The target is a DUF4276 domain-containing protein from Archangiaceae.

Target sequence: MIPCLVVRGEANALVLRKLLEPEFGHALQVLGTDFFSESVSLARSVLSNRKAIVALVAGTRSAELQKIRELHRFLVYALVQVECPDLWKVVLVVPDTESLLFQTRGVLSQVLEREPTEEEWNRGQTEPLQVLEQIFGLKEIRLDKELCRRLESVDVSCLAEHPVVQQVRRFFRDHREGRSTLNL

Starting binder sequence: MTYKEVMAVGEKAAKQLIALGKKKKKNKGDKKLVSKIDDQLLAVASSALTAVAAWLDANKGKSKSPEYQAVKRMMVKLVMLYVIGYIDN

This is the structural model for those sequences.
């Protein structure tokens, strides 16, 4: 079965798909959901119904250490009930998955179609989603659609070295070799 | 605590978290050591973040200042380094 990556937001899925496609192509599906709870449910369904390995990428939506530890415990608990830990991976992005768009001024400038102001850049290091909401005057699904439209032409290749991307690549690379050598 | 002092606390903790993460990676097969390193990651992060949070609360009237924003970015960096070290086996 085809390994899956699950993340909240189609824009976030598009960024990760662009970054992972060169190595994995059609051998990996990247799936975006509208809501966080749907991303957890979909990851569980990939394990239980599709019988495939899954990486769940989740923004912490907080910089409070205790809340992040609670979130991690919840996600681990939700997945361990379904399959053994070797078949899934939780990857957290601090403070949110949209932080990927704020890693370099170059990526952000392409998304905005202008240079970010110093305030937008600095605030985006701690409140990336809120900054994007303010820049575009949009929220939730409407913001996600606008980001997807802009991301079609954005070159995100400089993000390949980001720790989140590296962790996901390592997880799927390790299982690609194991799955190809199974005698069943 | 001054701005210079809280940033120094943060930078020291950041170096410690990076070092602990590297040590954990080298010793993945030693479950007892990994568990000890995880405890150390939490202790280092919790101590530094307590100081950073206290400074931010004491200075919230200046929340638009460059210094306040730099300390906020340090807070997020420390949390990120903890997550990388704890999650990245």

All structures and outcomes here are computed, not measured, and real binding may differ.

## Mutant 1

The binder receives Lys25Arg, Arg73Phe and Ile87Met. Lys25 lies near the target's like-charged Arg170, Arg73 hydrogen-bonds to its Asn122 and rests on Gln125, and Ile87 meets its His72. Following these edits, the target is predicted to be bound less well than by the current lead, the starting design. Met87 adds contacts with target Leu92 and Lys89, but Phe73 loses the hydrogen bond and Arg25 presses against Arg170, either of which may outweigh the gain.

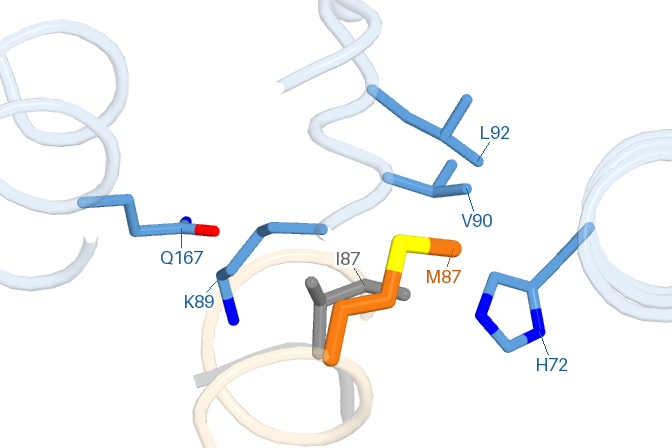
Ile87Met near target His72, Lys89 and Leu92, with the old side chain gray, the new one orange and target residues blue. In every panel, a dashed line is a polar contact in that particular model; some don't hold up in repeat predictions, and the text doesn't count them.

## Mutant 2

The edits are Leu42Met, Arg73Lys and Asp88Glu. Leu42 lies against target Arg69, Arg73 engages Asn122 and Gln125, and Asp88 grazes Gln167 and Arg170. This mutant is a much weaker predicted hit than the current lead. Met42 also reaches target Leu65, but Lys73 only brushes Gln125, and binder Tyr82 loses its hydrogen bond to Arg69. Positive charge alone may not replace arginine's branched hydrogen-bonding group.

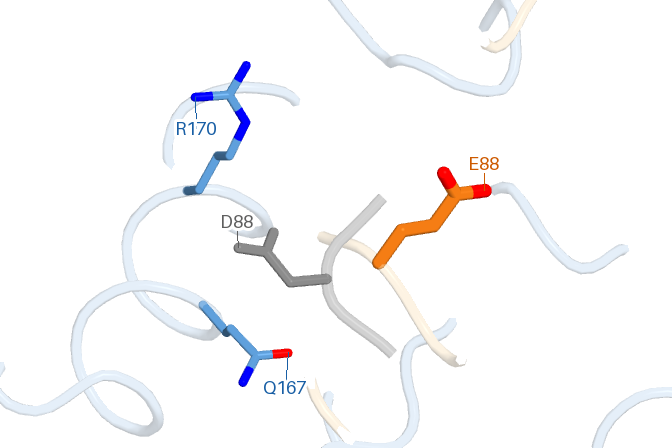
Asp88Glu beside target Gln167 and Arg170.

## Mutant 3

Lys72Phe replaces a lysine that touches target Thr126 and forms a salt bridge with Glu127, while Val83Ala shortens a contact with target Val94. Predicted affinity falls sharply relative to the current lead. No reliable pose emerges, so new contacts are unknown, but lost charge pairing and reduced hydrophobic burial could both contribute.

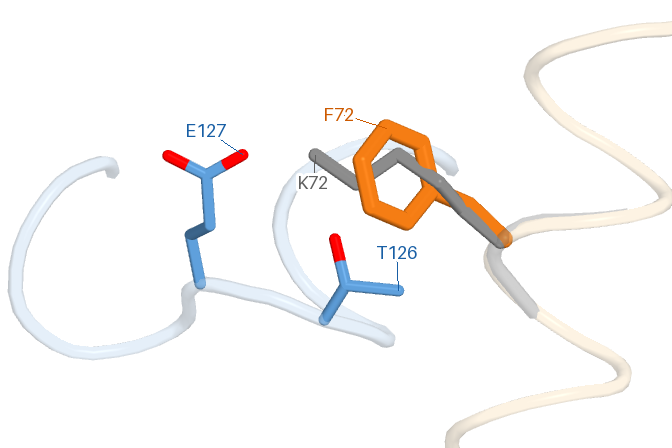
Lys72Phe overlaid on the lead's pose, near target Thr126 and Glu127.

## Mutant 4

Val79Lys, Tyr82His and Tyr86Leu all alter the binder's third helix. Val79 sits on target Ala63 and Val94, Tyr82 covers Leu65 and hydrogen-bonds to Arg69, and Tyr86 skims His72. All told, the mutant is expected to bind far more weakly. Its placement is uncertain, though a charged lysine plausibly suits this nonpolar patch poorly.

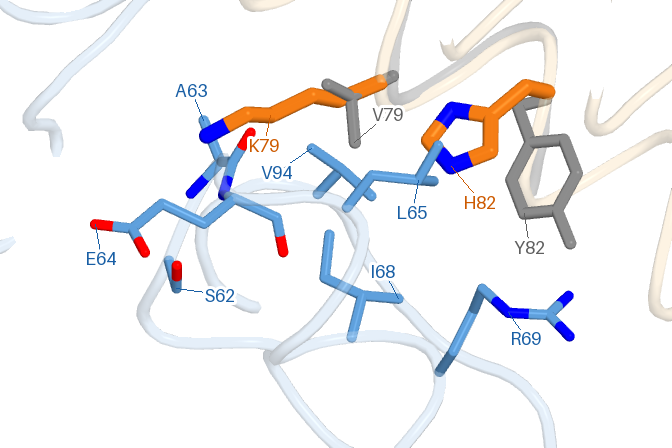
Val79Lys and Tyr82His overlaid on the lead's pose, near target Ala63, Leu65, Arg69 and Val94.

## Mutant 5

Lys72Arg, Val79Ile and Asp88Thr change the residues facing target Thr126 and Glu127, Ala63 and Val94, and, loosely, Gln167 and Arg170. When they are introduced, the modelled complex is much weaker. Arg72 trades its salt bridge for hydrogen bonds to target Asn122 and Thr126, Ile79 gains Leu65, and Thr88 makes no lasting contact. Binder Val76 leaves Thr126, perhaps because bulkier neighbors shift the helix.

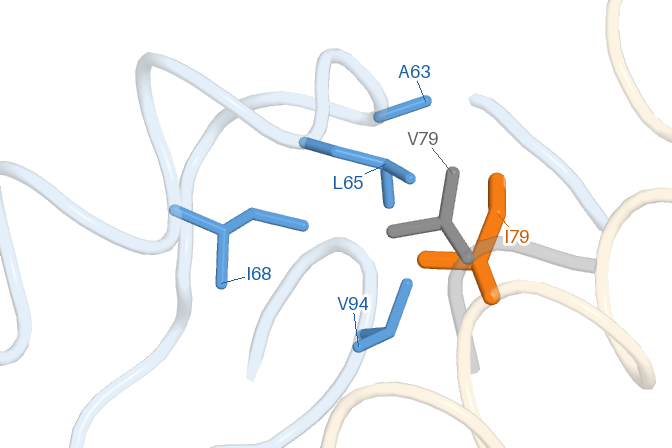
Val79Ile among target Ala63, Leu65, Ile68 and Val94.

## Mutant 6

Arg73Gln replaces the partner of target Asn122 and Gln125, and Val83Glu a partner of target Val94. With this pair, the binder ends up with far worse predicted binding. No dependable pose results. Burying a carboxylate against valine is probably costly, and glutamine lacks arginine's reach.

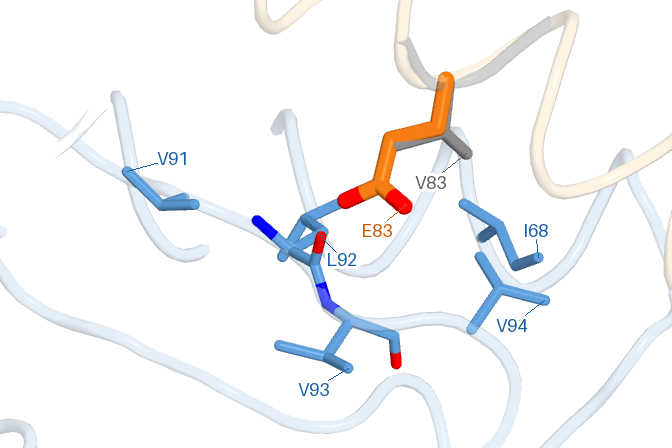
Val83Glu overlaid on the lead's pose, near target Ile68, Leu92 and Val94.

## Mutant 7

Met75Leu changes a residue that grazes target Ala63, and Ile84Thr one that rests on target Pro163. Following these edits, the target should be bound about as well as by the current lead, according to the prediction. Leu75 still grazes Ala63, while Thr84 only brushes Pro163 and Gln167. Neither position seems to need its original side chain. The lead is unchanged.

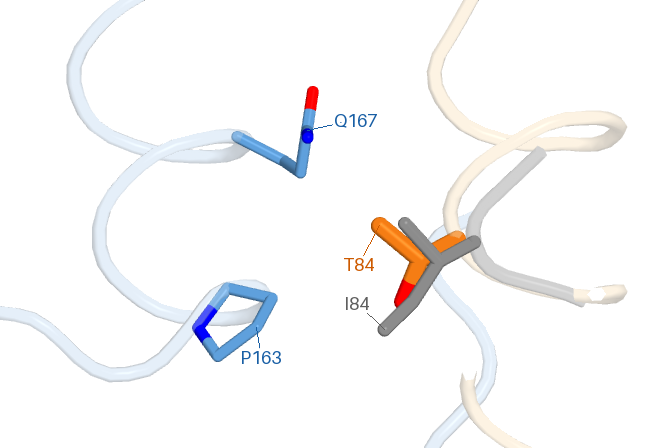
Ile84Thr beside target Pro163 and Gln167.

## Mutant 8

The edits are Val76Ala, Tyr82Leu and Val83Tyr. Val76 touches target Thr126, Tyr82 engages Leu65 and Arg69, and Val83 meets Val94. This mutant is a far weaker computed hit than the current lead and cannot be placed with confidence. Shrinking two side chains while enlarging a third may spoil the fit between the surfaces.

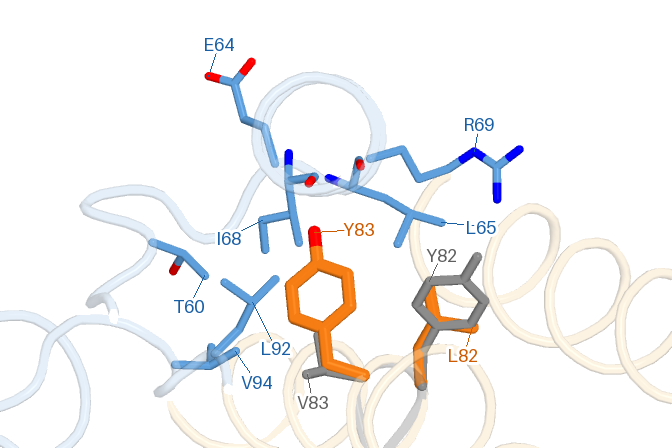
Val83Tyr and Tyr82Leu overlaid on the lead's pose, near target Leu65, Arg69 and Val94.

## Mutant 9

Val76Ala is combined with Tyr82Phe and Asn89Ile. Val76 contacts target Thr126, Tyr82 contacts Leu65 and Arg69, and Asn89 just reaches the target's Lys89. Expected affinity drops steeply, and the pose is unresolved. Phenylalanine keeps the ring but lacks the hydroxyl, which may matter, although the loss of Val76 could equally be responsible.

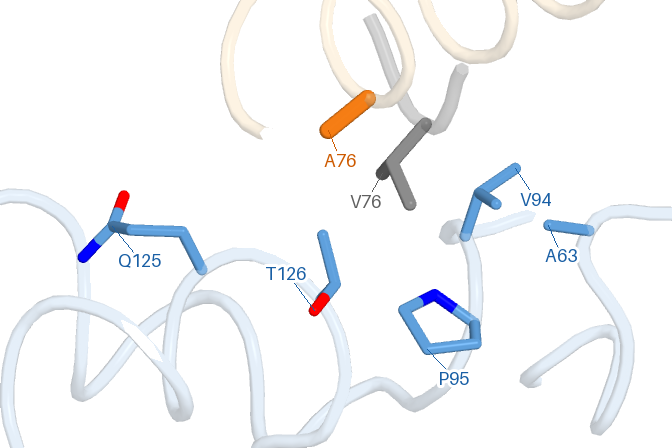
Val76Ala near target Pro95, Gln125 and Thr126.

## Mutant 10

Glu11Asp, Lys24Arg and Lys26Ala lie in the binder's first helix, at positions with no persistent target contact. All told, the mutant is predicted to bind more strongly, and it becomes the current lead. The new residues also stay clear of the target, so contacts do not explain the gain.

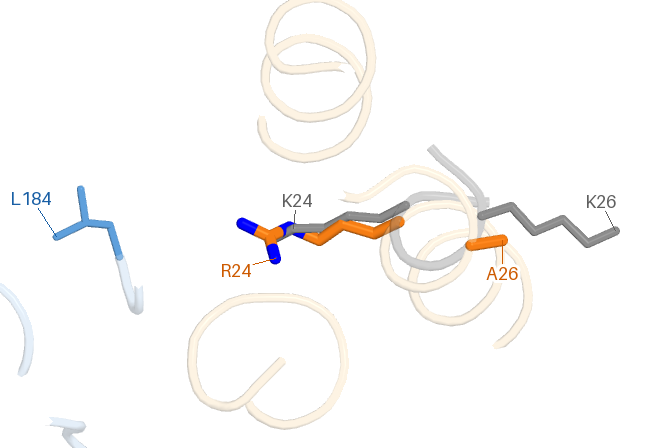
Lys24Arg and Lys26Ala, with target Leu184.

## Mutant 11

Met75Gln and Ile84Glu revisit the light contact with target Ala63 and the fuller one with Pro163. When they are introduced, the modelled complex is tighter, and both are carried forward. Gln75 settles against Ala63 and Glu84 keeps Pro163. Binder Arg73 gains target Thr126, while Lys72 loses that contact and its salt bridge. These positions may be rim sites, where long polar side chains can pack while their tips stay hydrated.

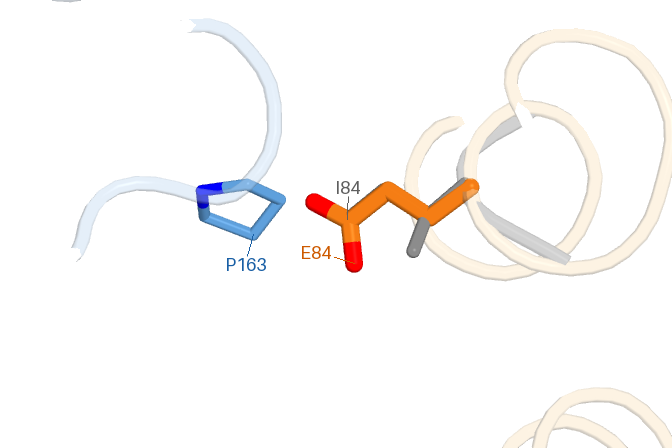
Ile84Glu beside target Pro163.

## Mutant 12

Asp38Asn and Leu56Lys in the binder's second helix accompany Lys62Asp in a loop. None of the old residues steadily touches the target. The binder ends up with better predicted binding and becomes the current lead. The new residues make no steady contact either, but binder Gln75 now hydrogen-bonds to the backbone of target Ala63, and Tyr82 leans on Arg69. The effect is presumably indirect.

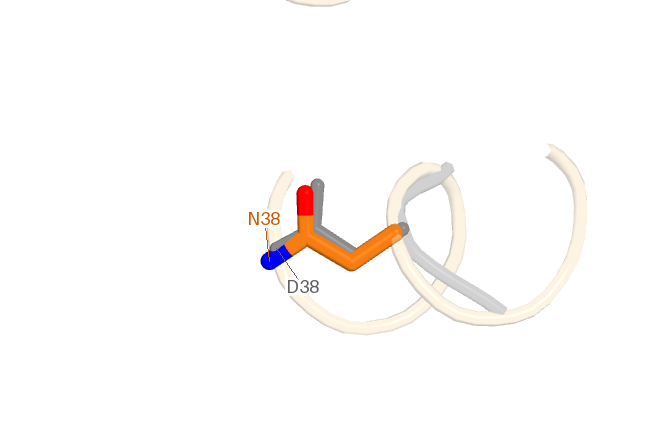
Asp38Asn, with no target residue close enough to show.

## Mutant 13

The edits are Lys72Pro, Arg73Asp and Val79Leu. In the current lead, Lys72 again pairs with target Glu127, Arg73 spans Asn122, Gln125 and Thr126, and Val79 nestles among Ala63, Ile68 and Val94. Following these edits, predicted binding is far poorer, with no trustworthy pose. Proline may disrupt the helix, aspartate brings negative charge toward Glu127, and leucine may crowd its site.

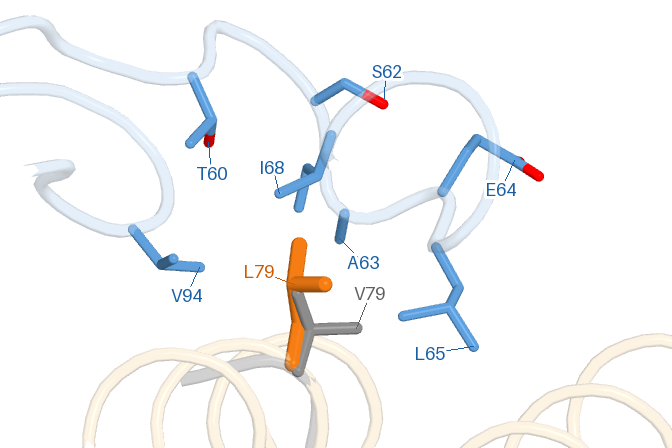
Val79Leu overlaid on the lead's pose, near target Ala63, Ile68 and Val94.

## Mutant 14

Leu49Ile alters a contact with target Leu65, and Lys72Ala removes the partner of Glu127. Asp88His changes a residue that now lies against target Val91 and Leu92, with backbone hydrogen bonds involving Lys89 and Leu92. This mutant is a predicted hit comparable to the current lead, which stays. Ile49 keeps Leu65, and His88 preserves its contacts and adds Gln167, to which binder Glu84 now hydrogen-bonds. The salt bridge and some third-helix packing are lost, so they seem dispensable or compensated.

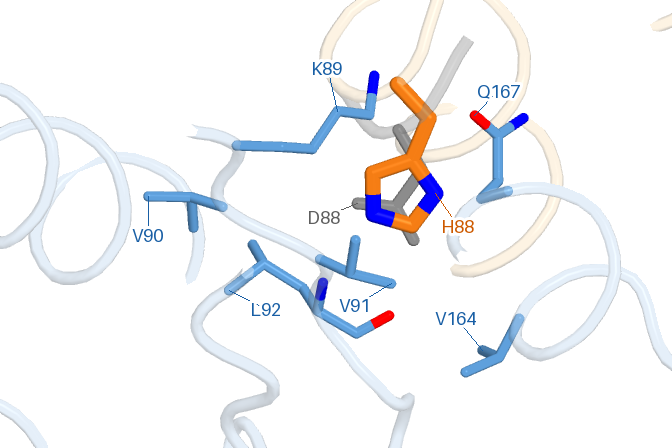
Asp88His near target Lys89, Val91, Leu92 and Gln167.

## Mutant 15

Tyr82Glu replaces the ring lying on target Leu65 and Arg69, and Glu84Val changes the partner of Pro163. Computed affinity falls greatly, and no convincing pose is found. Since position 84 has accepted varied side chains, losing Tyr82 is the likelier cause: glutamate could pair with arginine but would cover leucine poorly.

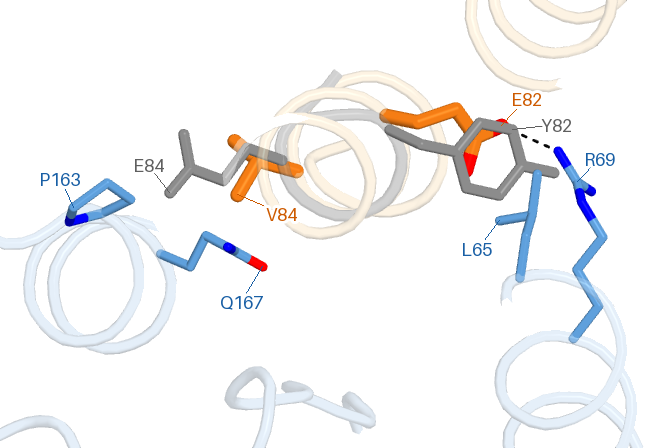
Tyr82Glu and Glu84Val near target Leu65, Arg69, Pro163 and Gln167.

## Mutant 16

The edits are Arg73Ala, Gln75Leu and Asn89Ser. Arg73 spans target Asn122, Gln125 and Thr126, Gln75 touches and hydrogen-bonds to Ala63, and Asn89 grazes Gln167. All told, the mutant is predicted to bind much more weakly, with its position undetermined. Leu75 was tolerated earlier, which points toward the loss of Arg73, although leucine also forfeits glutamine's hydrogen bond.

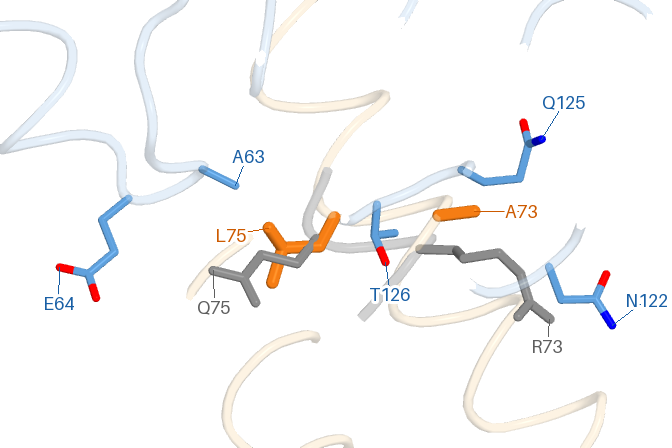
Arg73Ala and Gln75Leu near target Ala63, Asn122, Gln125 and Thr126.

## What the target favors

The best design is mutant 12, which includes the edits of mutants 10 and 11. It is predicted to bind far better than the starting design, with a confidently modelled interface.

Final binder sequence: MTYKEVMAVGDKAAKQLIALGKKRKANKGDKKLVSKINDQLLAVASSALTAVAAWKDANKGDSKSPEYQAVKRMQVKLVMLYVEGYIDN

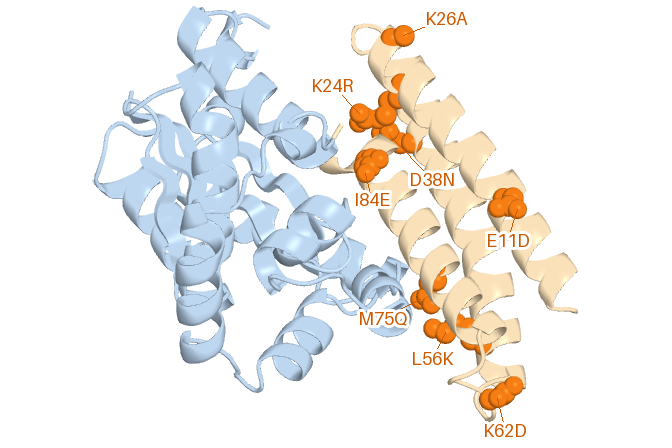
The final complex, with the target pale blue, the binder pale orange and side chains differing from the start as orange spheres.

The predictions favor an interface carried by the binder's third helix. Compact valines at 76, 79 and 83 fit against target Pro95 and Thr126, Ala63 and Ile68, and Val94. Tyr82 covers target Leu65 and Arg69, supported by binder Leu42 and Leu49, while Arg73 reaches along target Asn122, Gln125 and Thr126. Every mutant that replaces one of these valines, Tyr82 or Arg73 fares worse, though always with other edits present.

The edges appear more permissive. The predictions favor polar Gln75 and Glu84 together, facing target Ala63 and Pro163, and accept aspartate or histidine at 88 against the target's strand. Ile87 supplies nonpolar contact with target His72 and Leu92, whereas the Lys72 salt bridge seems optional. Edits away from the interface can also help. The changes to avoid are charge or altered bulk at the central valines, loss of Tyr82 or Arg73, and probably proline in the binding helix.